Scientist: The target is a tRNA adenosine deaminase-associated protein from Actinomycetes, or possibly one domain of it: MDLDAAIAALRAQRSTGAVLGLLDVDDEFFVLIRPSAGGVRLLISDAVAALDYDIAADVLDLLRVELPPDDDALDDAWPEGDLGIVADLGLPADELEILVSDLELYPDEQLDTIARRCGFAAALDELVGS

The starting binder is a nanobody: QVQLVESGGGLVQPGGSLRLSCAASGFPLDDPNMNWYRQVPGQGLEWVTSISADGKQYYADSVKGRFTVSRDNPKSTVSLQMNSLKPEDTGVYYCMAMIHDFIIIVHWGQGTQVTVSS

The two are predicted to dock like this:
């Protein structure tokens, strides 16, 4: 599944309210996607995933972010994008930054925390736990 | 166009009852998971209850035994029966739809005000 398909699926929802997409990729990283009138708001939990995943490379292209030259120095998670993407839903940008920079958390744990802080953890747990 | 429209809010005395309704339209798939959230003054958004596409019901501890969620799929509506209301139940109640296909997609309604006050 590619990024353009995910954005198109979100835009096809045609909501009179807010729409948020949450994509977990192979338990290696996640992407938050929030369409807007002239574009899309994006957050990727680990930009280094662009070395191995086309969808992550596409996210970086839309964000106009370049990774450093390929060397062995990249060993930490590298969040990129709109850290305010869910601030209106109850998770301030500085708290989201701390969450996605925490090397002790797996991406599914980070997503669960986002859901809990933004008020939809129980609904998300019900869908995943079914 | 996905549209979630909440109704049924209002002013009620403590111990009273209200029934909220959420009219859902525009979904290309069959019945999504439906949720009720509330924004309580001075507090963040709080999950209240969920009902799955096949009718399983889930409740926050603070509302168990007092609130009942139900759905009428032919009418594309979800209802929230609220009994034994308390002042701490005051807030704006939002209907929310969650679709789990290849990503998790969340839609929100516009909200309906519930005020519990003597």
């Amino acid at each position: 599944m590619d990024l353009d398909a995910a954005i198109a699926a979100l835009r096809a929802q045609r909501s009179t309210g807010a729409v948020l997409g949450l994509l977990d990729v192979d338990d290696e990283f996640f992407v938050l996607i929030r369409p807007s009138a002239g574009g899309v708001r994006l957050l990727i939990s680990d930009a280094v995933a662009a070395l191995d995943y086309d969808i992550a490379a596409d996210v970086l292209d839309l964000l106009r972010v370049e990774l450093p030259p390929d060397d062995d120095a990249l060993d930490d998670a590298w969040p990129e994008g709109d850290l305010g993407i869910v601030a209106d839903l109850g998770l301030p940008a500085d708290e989201l930054e701390i969450l996605v920079s925490d090397l002790e958390l797996y991406p599914d744990e980070q997503l669960d925390t986002i859901a809990r802080r933004c008020g939809f953890a129980a609904a998300l747990d019900e869908l995943v736990g079914s | 166009q996905v549209q979630l429209v909440e109704s049924g809010g209002g002013l009620v005395q403590p111990g009273g009852s209200l029934r909220l309704s959420c009219a859902a339209s525009g979904f290309p798939l069959d019945d999504p998971n439906m949720n009720w959230y509330r924004q309580v003054p001075g507090q963040g958004l709080e999950w209240v209850t969920s009902i799955s596409a096949d009718g399983k019901q889930y409740y926050a501890d603070s509302v168990k035994g007092r609130f009942t969620v139900s759905r009428d799929n032919p009418k594309s509506t979800v209802s929230l029966q609220m009994n034994s209301l308390k002042p701490e139940d005051t807030g704006v109640y939002y209907c929310m739809a969650m679709i789990h296909d290849f990503i998790i997609i969340v839609h929100w309604g516009q909200g309906t005000q519930v005020t519990v006050s003597s």

Where does it sit?

Colleague: On a largely hydrophobic site built from strands, helices and loops. Numbering each chain sequentially, binder residues 104, 106 and 108, running from CDR3 into the framework, pair backbones with target L22, L20 and A18. Helices carrying target L10, Q13 and F120 to V128 flank them. Every structure and outcome here is computed, not measured.

Scientist: Would the F102Y variant lose grip on the target?

Colleague: Yes, its predicted grip loosens. In CDR3, F102 rests against target M1 and A6. With tyrosine, the binder has no reliable placement, perhaps because a hydroxyl suits that nonpolar patch poorly.

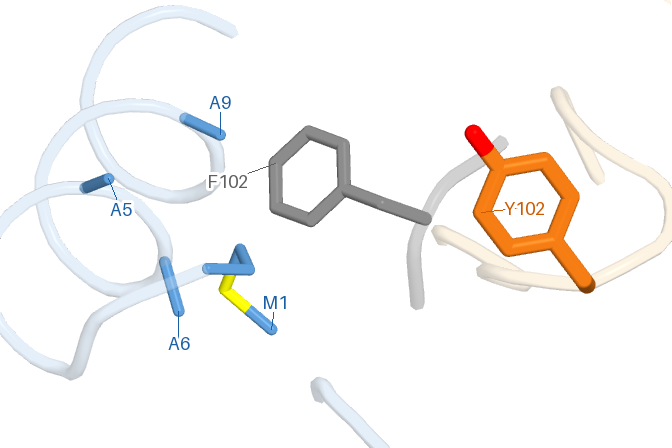
F102Y laid onto the earlier pose near target M1 and A6, with the old side chain gray, the new orange and the target blue. The close-ups each come from a single predicted structure, whose polar contacts are dashed; a bond that most other predictions lack is treated as absent in the text.

Scientist: Does S50Q with I105M gain or lose affinity?

Colleague: It loses predicted affinity. S50 in CDR2 only grazes target A123, while I105 in CDR3 contacts target L10 and Q13. The variant's pose is uncertain, and neither substitution can be singled out.

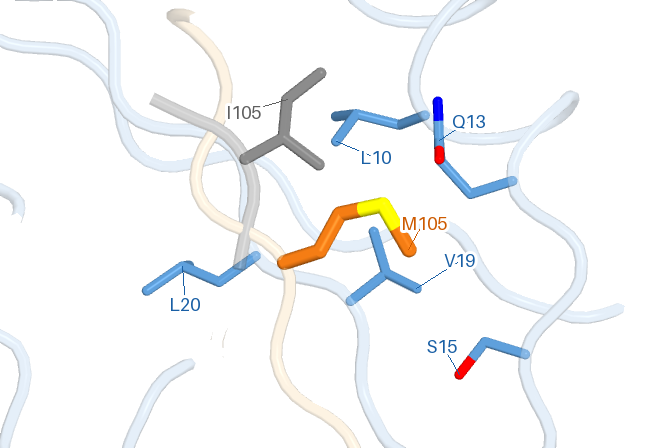
I105M near target L10, Q13 and V19.

Scientist: Choose one label for I104Y: beneficial, detrimental or neutral.

Colleague: Beneficial, by a large predicted margin, so it becomes the running best. This CDR3 position keeps its backbone hydrogen bond to target L22 and trades packing against L124 for L22, L127 and V128. The larger ring plausibly fills the space between the target's strand and helix better. Binder L45 and M96 also gain contacts, while Q1 and V2 lose some.

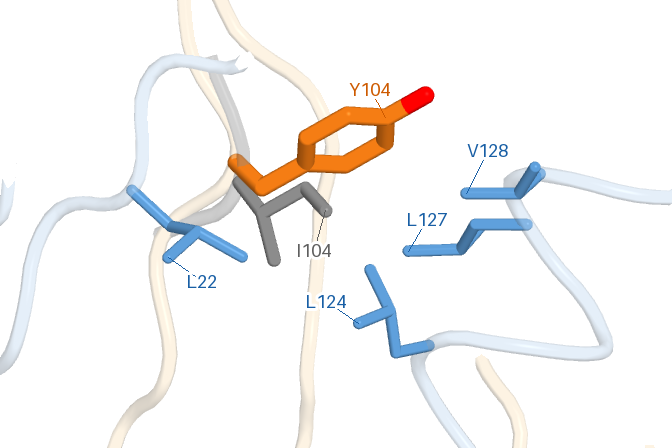
I104Y among target L22, L124, L127 and V128.

Scientist: Would K56R, M98A and V106L together make the binder better?

Colleague: Probably not; it looks worse. In CDR3, M98 touches target F120, A123, L124 and L127, whereas alanine reaches only L127. Binder L106 adds packing against target L20, and position 56 in CDR2 has no lasting contact either way. Losing methionine's hydrophobic reach is the likely cost, though it isn't isolated.

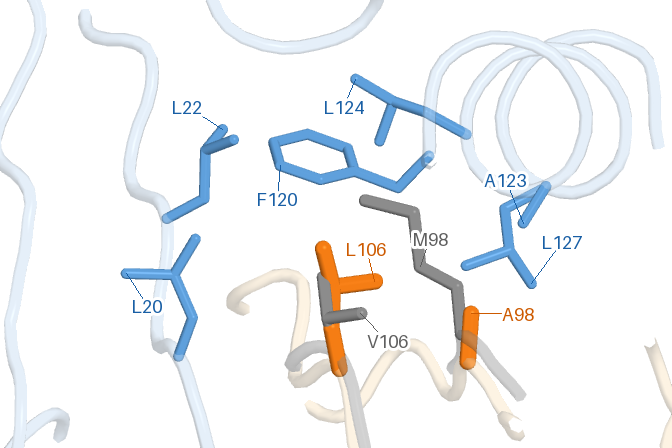
V106L and M98A near target L20, F120 and L127.

Scientist: Describe the binding consequence of I103L with Y104I.

Colleague: Decline, as modelled. In CDR3, L103 adds target L10 to its contacts, but I104 gives up target L127 and V128. That fits the earlier evidence for tyrosine, which stays.

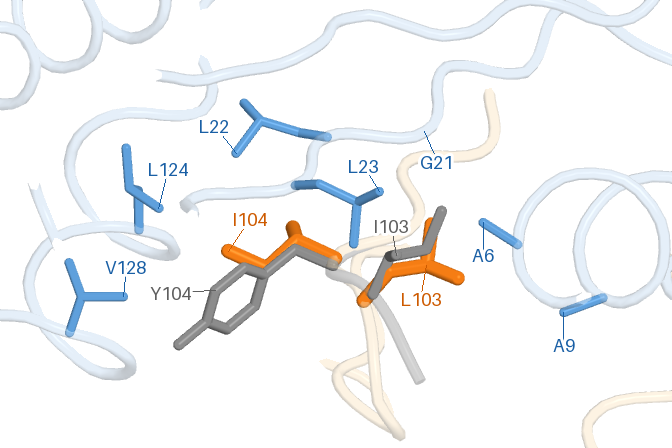
I103L and Y104I near target L22, L23 and V128.

Scientist: Is N33R with M96F deleterious to binding?

Colleague: No, it is predicted to be neutral. R33 in CDR1 turns a contact with target E126 into a salt bridge and reaches A122 and A123. F96 in CDR3 touches target G119 as well as F120. The extra contacts bring no clear gain, and neither substitution is kept.

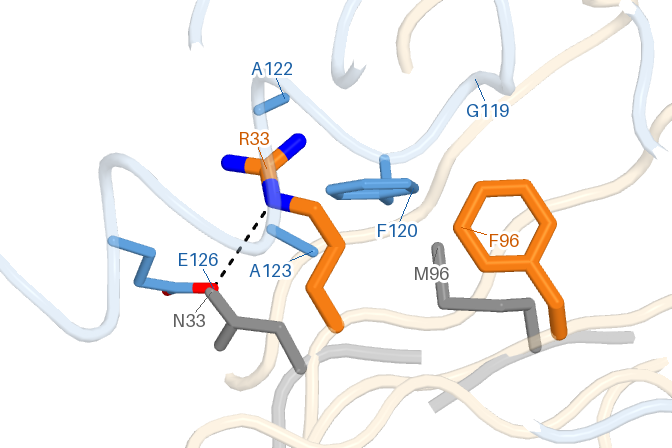
N33R and M96F near target G119, F120 and E126.

Scientist: Would a variant with I99Y, I105V and V106L lose grip?

Colleague: No, its predicted grip tightens, and all three CDR3 substitutions join the running best. Where I99 only brushes target L127, Y99 hydrogen-bonds to target Q13. The smaller V105 keeps target L10 but loses Q13, and binder L106 packs against target L20 as well as F120. This variant alone can't apportion the credit.

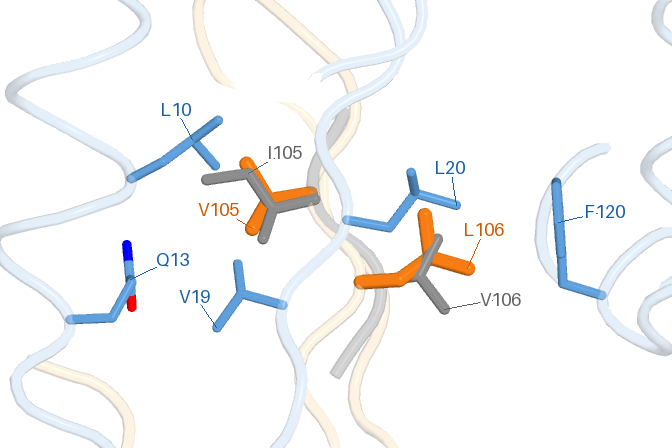
V106L and I105V near target L10, Q13, L20 and F120.

Scientist: Does Y99F gain or lose affinity?

Colleague: It loses a great deal of predicted affinity. Removing just the hydroxyl eliminates the hydrogen bond to target Q13 and leaves the ring skimming target L127. That suggests the polar tip is what matters here.

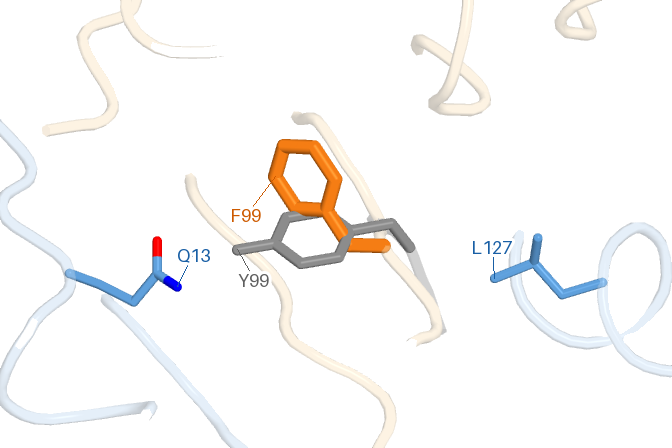
Y99F with target Q13 and L127.

Scientist: Is V105W with L106I beneficial, detrimental or neutral?

Colleague: Neutral in the prediction, so the running best stands. W105 retains target L10 and adds G21, while I106 keeps leucine's contacts. Neighbouring binder I103 trades target L10 for G21, so the bulk seems to be accommodated without benefit.

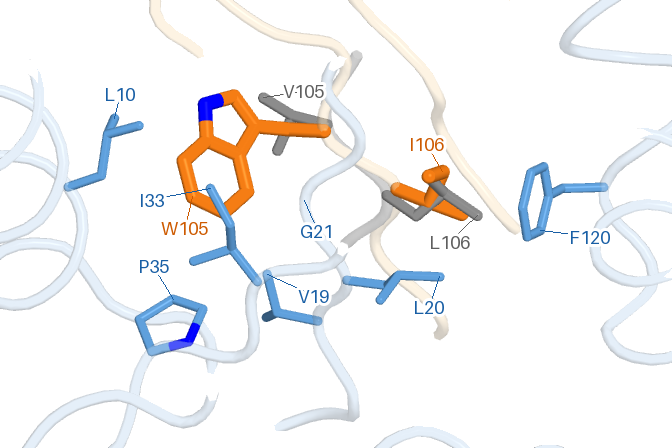
V105W and L106I near target L10, L20, G21 and F120.

Scientist: Would N33V with I103L make the binder better?

Colleague: Probably, yes, and both enter the running best. Binder N33 has a hydrogen bond to the backbone of target A123; valine instead lies against A123, E126 and L127, which may suit this largely nonpolar helix face. Binder position 103 moves from target A6 and L10 to G21 and L22, keeping L23. Either substitution, or both, could be responsible.

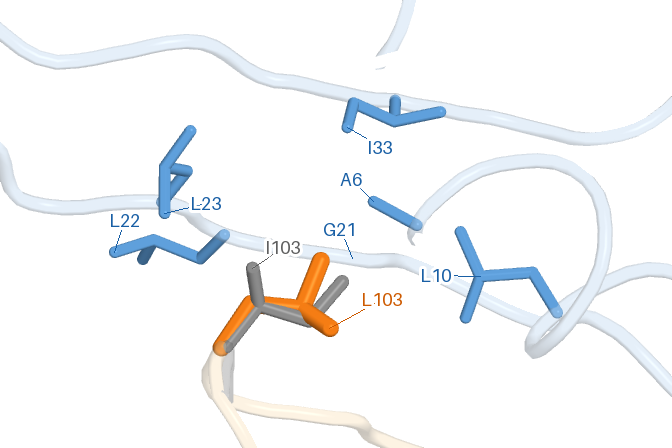
I103L near target A6, L10, G21, L22 and L23.

Scientist: What is the binding consequence of P28T?

Colleague: None, as computed. The CDR1 proline hardly reaches target Q13 and threonine makes no persistent contact, so little seems at stake. Proline stays.

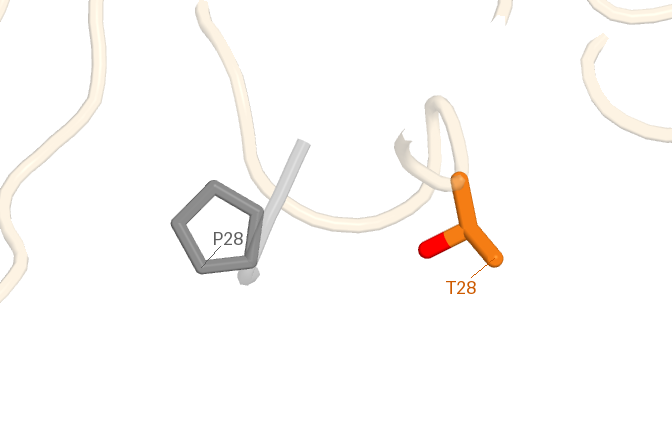
P28T, with the old binder laid onto the new pose and no target residue close enough to draw.

Scientist: Is S52Y deleterious?

Colleague: Yes, it is predicted to be. In CDR2, tyrosine keeps serine's contact with target E126 and hydrogen-bonds to the backbone of target A122. But binder Y58 loses its hydrogen bond to target E126, so the ring may cost its neighbour more than it adds.

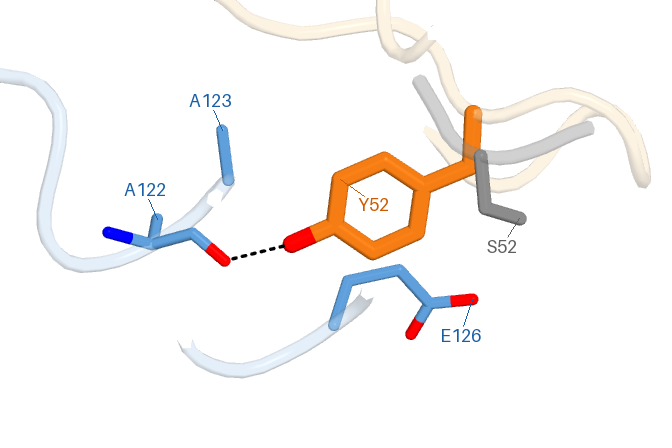
S52Y beside target A122, A123 and E126.

Scientist: Would the L106Y variant lose grip?

Colleague: Yes, its predicted grip loosens sharply. Both residues pair with the backbone of target L20 and sit against L20 and F120, so the contacts don't explain it. Tyrosine may be too large or polar for that hydrophobic spot.

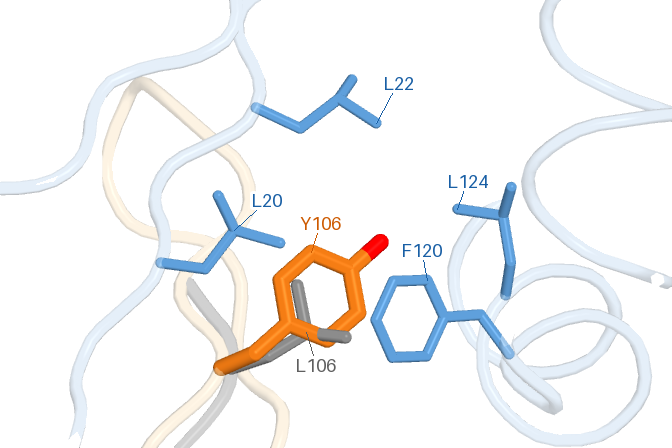
L106Y among target L20, L22, F120 and L124.

Scientist: Does K56R alone gain or lose affinity?

Colleague: Neither; predicted affinity is about the same, and lysine stays. Arginine turns a glancing contact with target E126 into a salt bridge, but the cost of stripping water from the charges may offset it.

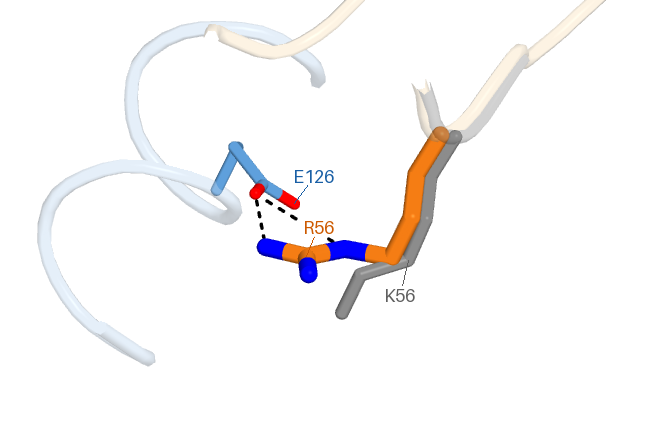
K56R beside target E126.

Scientist: Which label fits L106I alone: beneficial, detrimental or neutral?

Colleague: Neutral, as modelled, and it isn't kept. Isoleucine preserves the backbone bond to target L20 and the packing against L20 and F120, consistent with its similar size and hydrophobicity.

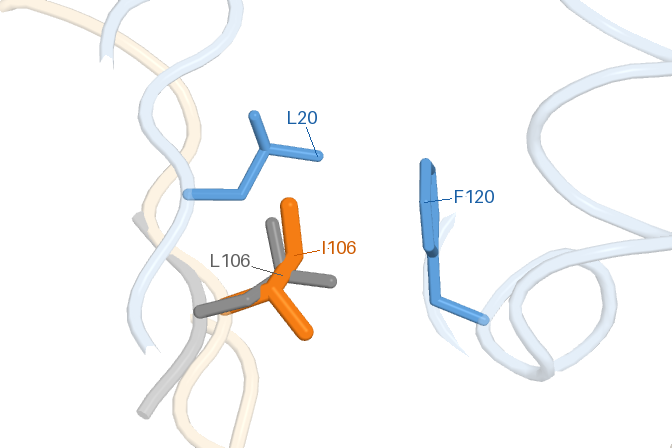
L106I beside target L20 and F120.

Scientist: Would N35F, S50D and Y104R together make the binder better?

Colleague: Probably not; it looks far worse, with no dependable pose. N35 in CDR1 and S50 in CDR2 scarcely meet the target, whereas Y104 lies among target L22, L124 and L127. Placing a charge among those leucines is a plausible cause, though the other substitutions may contribute.

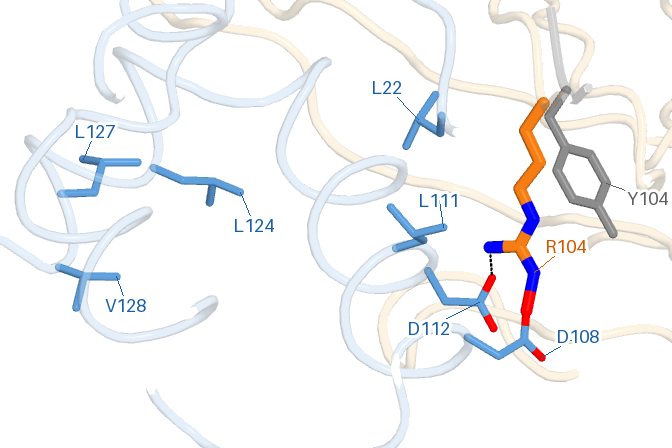
Y104R near target L22, D108, D112, L124 and L127.

Scientist: Which design is best overall?

Colleague: The one carrying N33V, I99Y, I103L, I104Y, I105V and V106L. It has a confidently modelled interface and is predicted to bind far better than the start: QVQLVESGGGLVQPGGSLRLSCAASGFPLDDPVMNWYRQVPGQGLEWVTSISADGKQYYADSVKGRFTVSRDNPKSTVSLQMNSLKPEDTGVYYCMAMYHDFLYVLHWGQGTQVTVSS

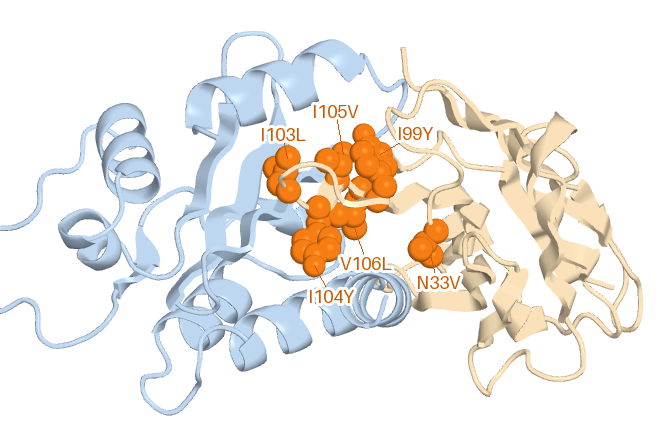
The final complex, with the target pale blue, the binder pale orange and side chains that differ from the start as orange spheres.

Scientist: What does this target want from a binder?

Colleague: The predictions favor a CDR3 that pairs with the target's backbone from A18 to L22 and covers the hydrophobic surface alongside. The clearest preferences are tyrosine at binder 104, among the target's leucines, and tyrosine at 99, offering a hydroxyl to target Q13. Binder 106 suits leucine or isoleucine. Support for binder M98, V33, L103 and V105 is less direct, since it comes from combined substitutions.

They disfavor tyrosine at binder 52, 102 and especially 106, and probably a charge at 104. Variants adding a salt bridge to target E126 show no predicted gain, so an extra contact alone is no reason to keep a substitution.